# A nanobody against ribosomal protein uS11

The surface of bacterial uS11 that this nanobody covers includes a loop near the start of the chain, an acidic loop leading into a hydrophobic stretch of strand, and the end of a helix. The target is a protein of the small ribosomal subunit.

Target sequence: MSYKKKTKKQKRQIDSAIAHVKSTFNNTLVSITTEDGDVLLRSSSGALGFKGARKGTPFVASQIGTNLAKEMVAMGIKSLEVNLQGPGSGRDSIVRAFQSSGLNISTLRDVTPLPHNGCRAPKKRRV

Starting nanobody: DVQLVESGGGLVQPGGSLRLSCAASESISSFNYIAWYRQGPGEQRELVAVITRKDRTNYADSVKGRFTISRDNAKNMVYLLMSNLRPEDTAVYYCNRGLRSPWGQGTQVTVSS

Predicted complex (target, then binder):
Amino acid sequence: MSYKKKTKKQKRQIDSAIAHVKSTFNNTLVSITTEDGDVLLRSSSGALGFKGARKGTPFVASQIGTNLAKEMVAMGIKSLEVNLQGPGSGRDSIVRAFQSSGLNISTLRDVTPLPHNGCRAPKKRRV
Amino acid sequence: DVQLVESGGGLVQPGGSLRLSCAASESISSFNYIAWYRQGPGEQRELVAVITRKDRTNYADSVKGRFTISRDNAKNMVYLLMSNLRPEDTAVYYCNRGLRSPWGQGTQVTVSS
């Protein structure tokens, strides 16, 4: 098929991006993508060599955020949407690191799945 | 430890053209992006052009319409075709795949009337 993508992207700009932050108590994972999902950058607390319970801390998250923000600025990204997922304490630290590096955060969302969203009747006493 | 080696610079008159090359020591098909930067005399290094794995591009406003970034995954090469060069394009040009990668020596482009 098929019909090949005849879409001529007259401007295939990457001056904006989306940060996907997954924060748990044990780790913080971040990927930076285009709107189409093309991965531009990744980082995590493990990739930076942090170990133990410190991997999910605000300090580690701040390091991840600062490093990624420097790279985003260096590749010409000006505007960033941020999608935050998970309960970890590093979420705010990453956002602050992005903001302090001069990126324009156009959108900030908490996309953490709600535990009973999509659940059938709440009759299942699942304690 | 990916090494990127720039070449193709030289002296050219205003309005001229050059094609810069960036040779990678590893397959570039695995890189999320590669970018060209330049640093003029007394200036900070600035982004010139970037290309992603899926061939999305971005250019500094000062070079849009004059420069074209491209790549050849089979040859592990990234190119910067510079056309209609101006004296303000004079700089050392560097290619890099991220600030965590080491910078190469760069290649000098001099546009002189």
């Amino acid at each position: 098929m098929s019909y090949k993508k005849k879409t001529k992207k007259q401007k295939r700009q990457i001056d904006s991006a989306i940060a996907h932050v997954k924060s748990t108590f044990n780790n913080t994972l971040v990927s930076i993508t285009t709107e189409d999902g093309d991965v531009l950058l990744r980082s995590s607390s493990g990739a930076l060599g942090f170990k133990g319970a410190r991997k999910g801390t605000p300090f580690v998250a701040s390091q991840i955020g600062t490093n990624l923000a420097k790279e985003m600025v260096a590749m010409g990204i000006k505007s960033l949407e941020v999608n935050l997922q998970g309960p970890g304490s590093g979420r705010d630290s990453i956002v602050r690191a992005f903001q302090s590096s001069g990126l324009n955060i156009s959108t900030l969302r908490d996309v953490t799945p709600l535990p009973h969203n999509g659940c059938r009747a709440p009759k299942k006493r699942r304690v | 430890d990916v090494q990127l080696v720039e070449s193709g610079g030289g002296l050219v008159q205003p309005g001229g053209s050059l094609r810069l090359s960036c040779a990678a020591s590893e397959s570039i098909s695995s890189f999320n992006y590669i970018a060209w930067y330049r640093q003029g005399p007394g200036e900070q290094r600035e982004l010139v052009a970037v290309i992603t794995r899926k061939d999305r591009t971005n250019y500094a406003d000062s070079v849009k319409g004059r420069f074209t970034i491209s790549r050849d995954n089979a040859k592990n090469m990234v190119y910067l075709l510079m056309s209609n060069l101006r004296p303000e394009d004079t700089a050392v040009y560097y290619c890099n795949r991220g600030l965590r990668s080491p910078w190469g020596q760069g290649t000098q482009v001099t546009v002189s009337s």

All structures and binding effects described here are computed, and none is measured. Numbering runs sequentially along each chain, without an antibody scheme. Swaps always refer to the binder, and each design is compared with the best so far, called the working design.

## The acidic loop and the helix

Ser30Arg/Lys54Asn, in CDR1 and CDR2, is predicted to be damaging. Ser30 has no steady contact to lose, while Lys54 rests against the target's Asp38. The variant cannot be placed reliably on the target, and neither swap can be singled out.

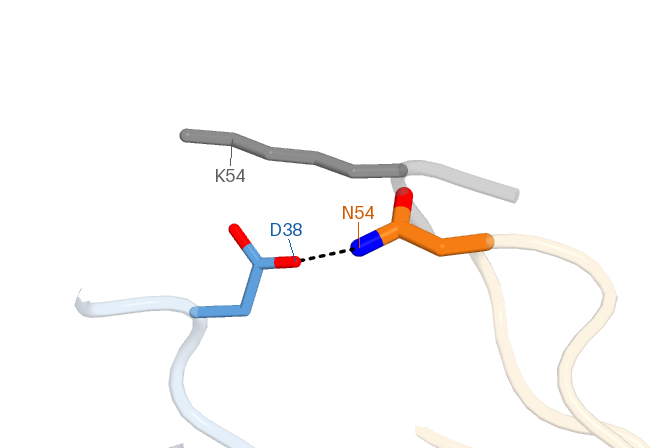
Lys54Asn beside the target's Asp38, with the old side chain gray, the new one orange and target residues blue. These views use one predicted model apiece and draw its polar contacts as dashes; the text follows the consensus of the predictions, so the two can differ.

Lys54Asn/Leu99Val is predicted to be advantageous and becomes the working design. Position 54 trades its contact with the target's Asp38 for a hydrogen bond to the backbone of Val39. In CDR3, valine keeps leucine's contacts with the target's Lys70 and Glu71, including a backbone hydrogen bond to the latter. Smaller side chains may fit more easily, though their separate contributions are unknown.

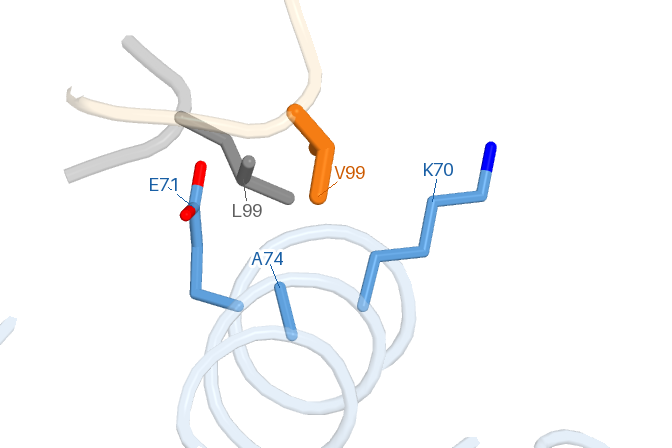
Leu99Val with the target's Lys70, Glu71 and Ala74.

For Thr52Ile in CDR2, the predicted effect is damaging. Threonine and isoleucine both only graze the target's Ile14 and Leu40, while the binder's Arg56 loses its packing against Ile14 and Asp38. The larger side chain may disturb the loop without adding useful hydrophobic contact.

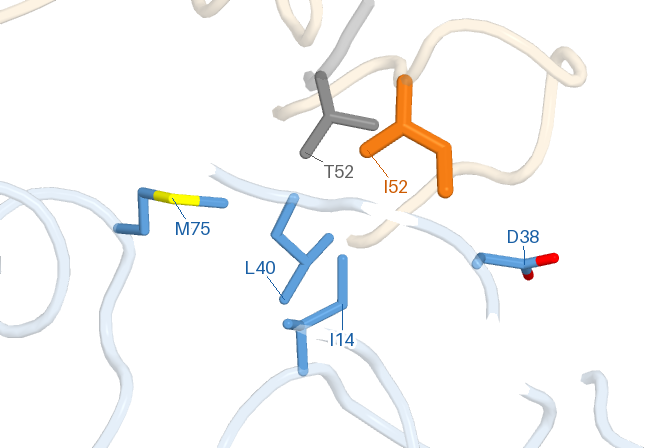
Thr52Ile among the target's Ile14, Asp38, Leu40 and Met75.

Asn32Gln/Tyr33Ile in CDR1 is predicted to be severely damaging. Asn32 lies against the target's Leu41, and Tyr33 hydrogen-bonds to Glu71 while leaning on Met75. Isoleucine has neither tyrosine's reach nor its hydroxyl, which may contribute, but the variant yields no dependable complex to inspect.

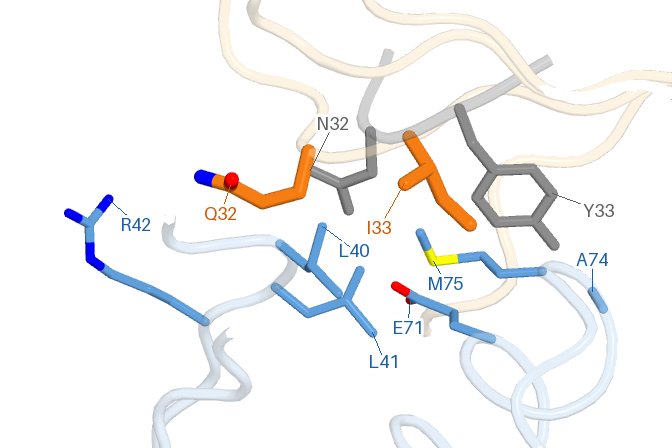
Asn32Gln and Tyr33Ile near the target's Leu41, Glu71 and Met75.

With Asn54Arg/Val99Ser, the prediction is a damaging change. Arg54 forms a salt bridge with the target's Asp38 in place of the hydrogen bond to Val39. Ser99 merely brushes the target's Lys70 and Glu71, so the new charge pair may fail to repay the lost grip on the helix.

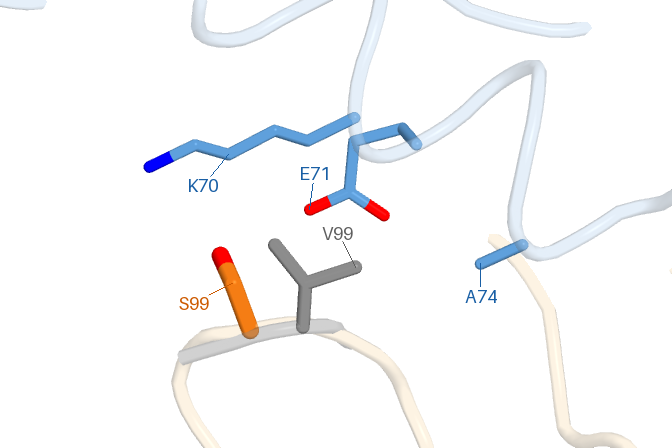
Val99Ser facing the target's Lys70, Glu71 and Ala74.

## CDR positions around the target's strand and loops

Asp55Asn/Arg56Pro in CDR2 is expected to be heavily damaging. Asp55 has no stable contact, but Arg56 forms salt bridges with the target's Asp36 and Asp38 and lies along Ile14 and Thr34. Proline removes that charge and constrains the backbone, a plausible reason why no convincing binding arrangement emerges.

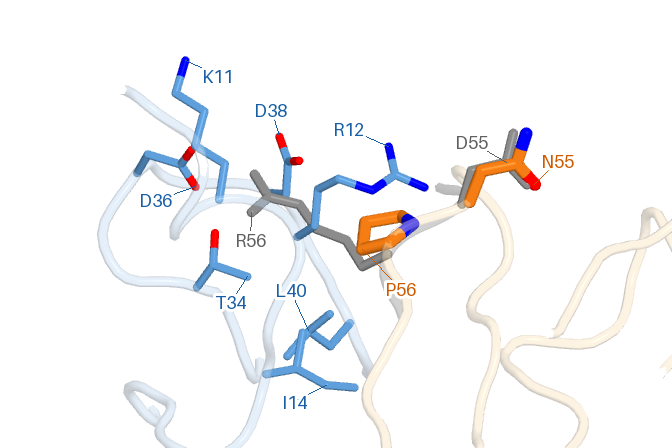
Asp55Asn and Arg56Pro laid onto the earlier pose, near the target's Ile14, Thr34, Asp36 and Asp38.

On its own, Tyr33Asn is predicted to be severely damaging. The model no longer settles on a complex. Asparagine can form hydrogen bonds, but it is probably too short to replace a ring that reaches the target's Glu71 and covers Met75.

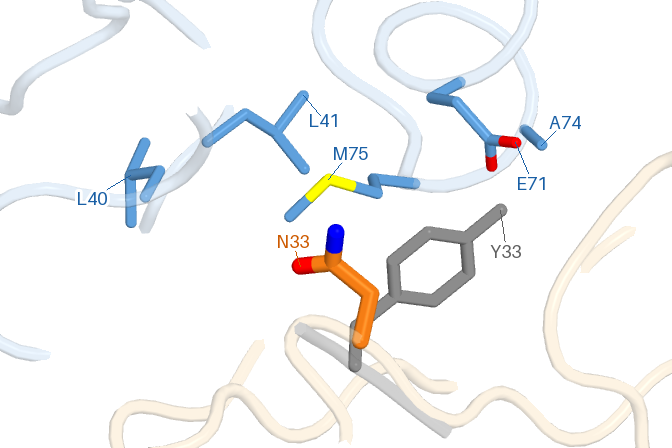
Tyr33Asn laid onto the earlier pose, near the target's Glu71 and Met75.

The prediction for Asn58Trp in CDR2 is also strongly damaging. Asn58 makes only light contact here, with the target's Ile14, Met75, Gly76 and nearby residues. The variant's placement is uncertain, but the space between the target's loop and helix end may be too narrow for tryptophan.

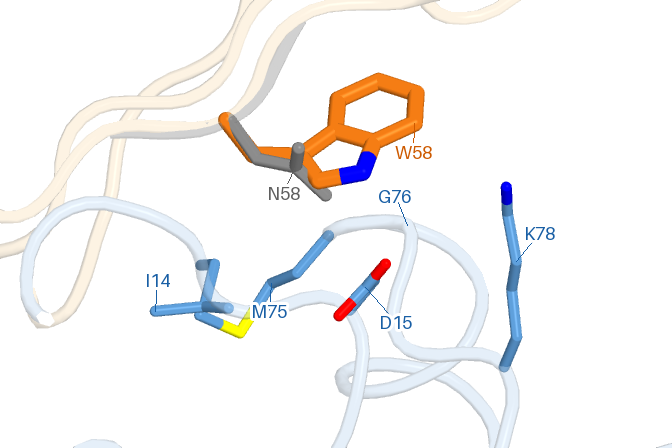
Asn58Trp laid onto the earlier pose, near the target's Ile14, Met75 and Gly76.

Asn32Val is predicted to be very damaging. The design has no credible binding geometry, although valine might seem a natural partner for the target's Leu41, which Asn32 touches. That contact does not explain the result.

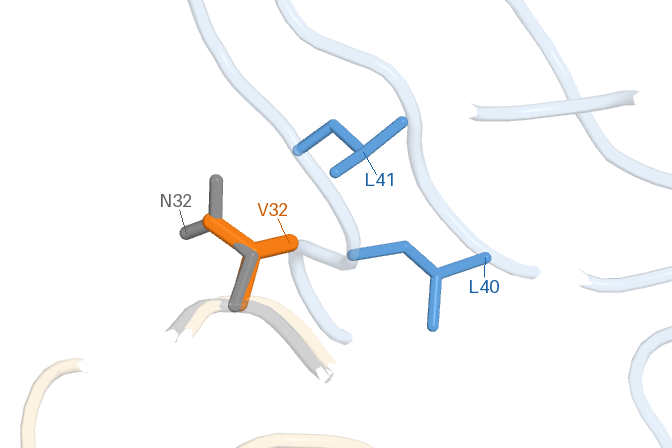
Asn32Val laid onto the earlier pose, beside the target's Leu40 and Leu41.

Ser101Ala in CDR3 comes out as advantageous in the prediction and joins the working design. Neither serine nor alanine touches the target consistently, so the contacts offer no explanation.

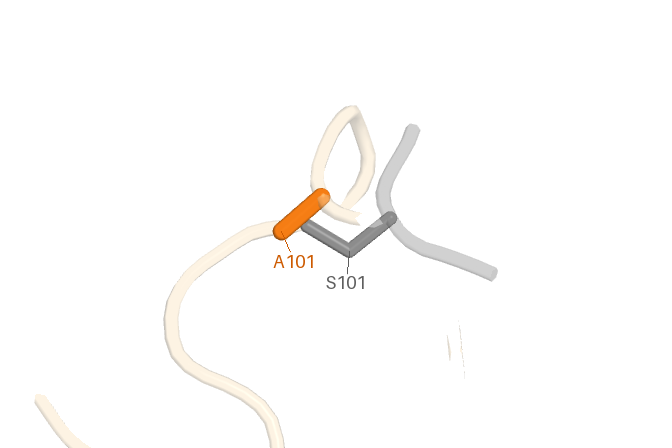
Ser101Ala, with no target residue close enough to be drawn.

## Along the target's Arg12 to Ile14

Asn32Ile/Thr57Trp is predicted to be tolerated, with no clear gain, and is not kept. Ile32 retains contact with the target's Leu41, although the binder's Tyr33 loses its own. In CDR2, Trp57 keeps threonine's backbone hydrogen bond with the target's Ile14, adds one with Arg12, and lies against Arg12 and Gln13. Gains and losses may cancel.

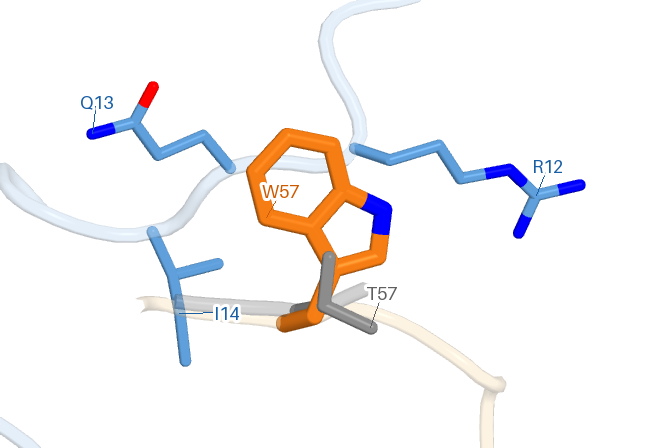
Thr57Trp alongside the target's Arg12, Gln13 and Ile14.

Ser30Arg/Thr57Trp is predicted to be advantageous, and both swaps enter the working design. Arg30, like serine, makes no lasting contact. Trp57 again extends the backbone pairing to the target's Arg12 and covers Arg12 and Gln13. A broad ring suits the aliphatic parts of these long side chains and may explain the gain, though it is never tested alone.

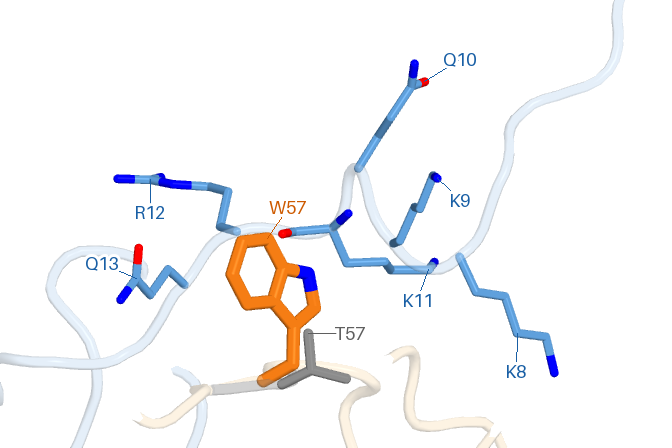
Thr57Trp beside the target's stretch from Lys8 to Gln13.

The modelled effect of Asn58Ser is damaging. In the working design, Asn58 now hydrogen-bonds to the target's Gln13 and to the backbones of Ile14 and Gly76. Serine only skims Ile14 and Met75, apparently too short to bridge the loop and the helix end.

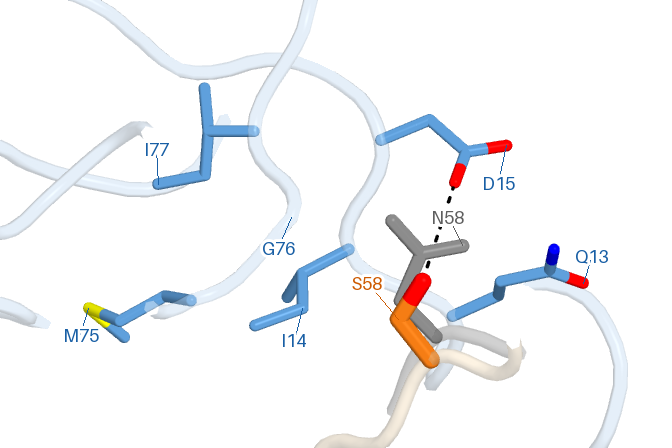
Asn58Ser among the target's Gln13, Ile14, Met75 and Gly76.

Asn54Lys, which restores the starting residue, is predicted to be tolerated. Asn54 now rests against the target's Asp38, and lysine adds a salt bridge to that contact. Such a bridge may be worth little if exposed to water. The working design keeps asparagine.

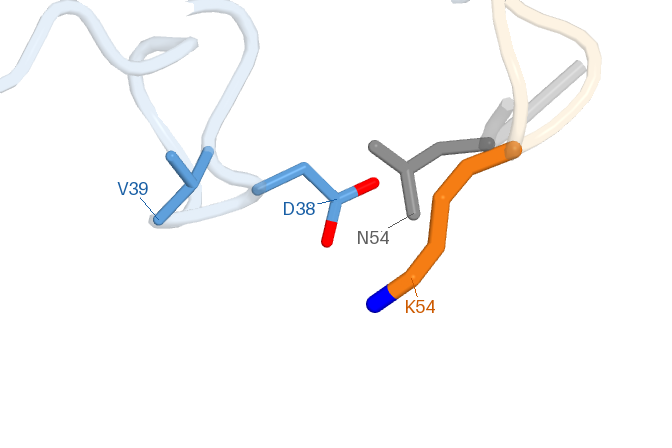
Asn54Lys next to the target's Asp38 and Val39.

## Across the binding face

Tyr59Arg/Gly98Tyr, in CDR2 and CDR3, is predicted to be severely damaging. Tyr59 has no steady contact, and Gly98 just reaches the target's Glu71. A ring in place of glycine could crowd the helix or reshape CDR3, but the modelled complex is too uncertain to tell.

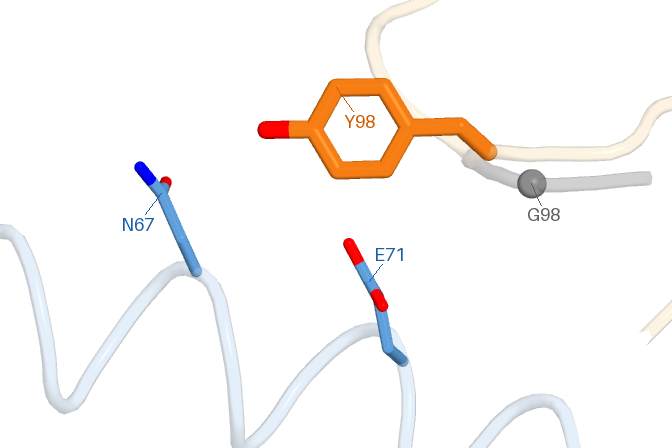
Gly98Tyr near the target's Asn67 and Glu71.

For Asp55Gly/Tyr59Arg, the computed outcome is damaging. Position 55 remains out of contact, while Arg59 brings positive charge close to the target's Lys11. The binder's Trp57 loses its packing against Arg12 and Gln13, and Asn54 leaves Asp38, although Val50 gains contact with Ile14. Repulsion or a looser CDR2 could be responsible.

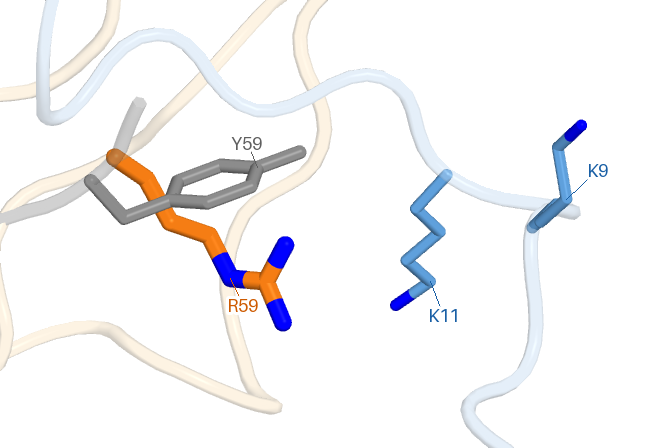
Tyr59Arg near the target's Lys9 and Lys11.

Asn58His/Val99Leu is predicted to be strongly damaging, and no trustworthy complex results. Leu99 contacted the target's Lys70 and Glu71 in the starting design, just as valine does now. Suspicion therefore leans toward histidine, whose ring may not reproduce the hydrogen bonds of Asn58, but the swaps are not separated.

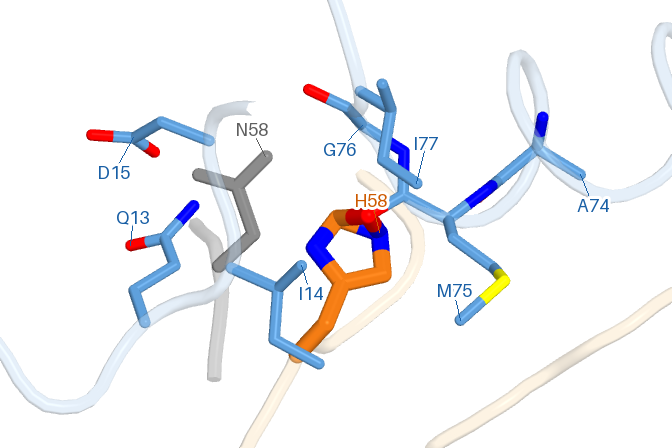
Asn58His among the target's Gln13, Ile14, Met75 and Gly76.

Tyr33Ser/Thr52Ile is expected to be heavily damaging. Ser33 still touches the target's Met75 but loses the hydrogen bond to Glu71, and position 52 moves from Leu40 to Met75. The binder's Tyr37 and Val99 also lose hydrogen bonds to the helix. New contacts, including a bond from the binder's Asn32 to the target's Glu71, apparently do not compensate.

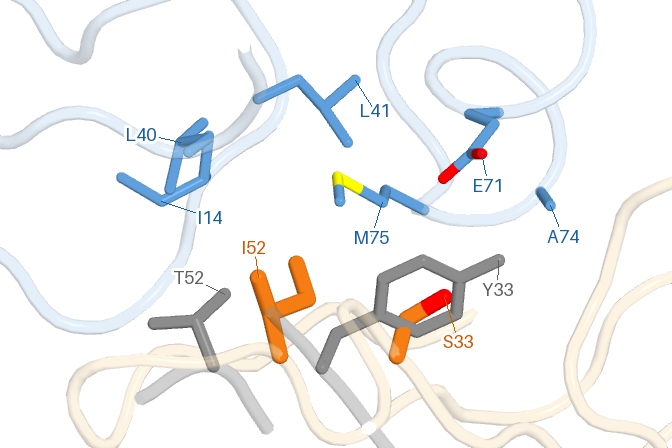
Tyr33Ser and Thr52Ile near the target's Leu40, Glu71 and Met75.

Asn54Arg/Trp57Thr gives a damaging prediction. Arg54 touches the target's Asp38 as asparagine does, without a salt bridge. Thr57 keeps the backbone bond with the target's Arg12 but gives up the one with Ile14 and the packing against Arg12 and Gln13. The binder's Asn58 also loses its bond to Gln13. This is consistent with a useful role for tryptophan, though Arg54 may share the cost.

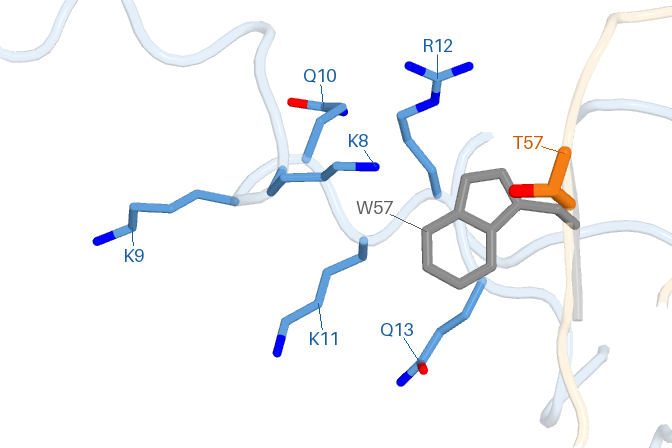
Trp57Thr beside the target's stretch from Lys8 to Gln13.

## What this surface asks of a binder

The best design carries Ser30Arg/Lys54Asn/Thr57Trp/Leu99Val/Ser101Ala. It is predicted to be far better than the start, with a confidently modelled interface.

Final nanobody: DVQLVESGGGLVQPGGSLRLSCAASESISRFNYIAWYRQGPGEQRELVAVITRNDRWNYADSVKGRFTISRDNAKNMVYLLMSNLRPEDTAVYYCNRGVRAPWGQGTQVTVSS

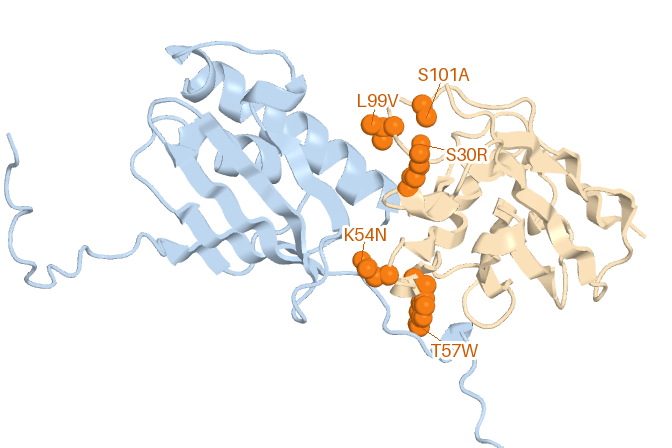
The final complex, with the target pale blue, the binder pale orange and side chains that differ from the start as orange spheres.

The predictions favor a CDR2 that engages both target loops. Arg56 supplies a long, positive side chain for the target's Asp36 and Asp38. Trp57 offers a broad ring and backbone pairing along Arg12 to Ile14, and the compact amide of Asn58 links that stretch to Gly76.

At the helix, they favor the ring and hydroxyl of Tyr33 for the target's Met75 and Glu71, and a compact hydrophobic residue such as Val99 against Lys70 and Glu71. The framework's Tyr37 adds a hydrogen bond to the backbone of the target's Ala74. Asn32 and Thr52 cover the target's strand, and position 54 accepts asparagine or lysine.

The predictions argue against replacing Tyr33 with a smaller residue, making position 58 larger or smaller, or introducing Val32 or Ile52. With less certainty, since they appear only in paired swaps, they also disfavor Pro56, Ser99, Tyr98, and Arg59 beside the target's basic loop.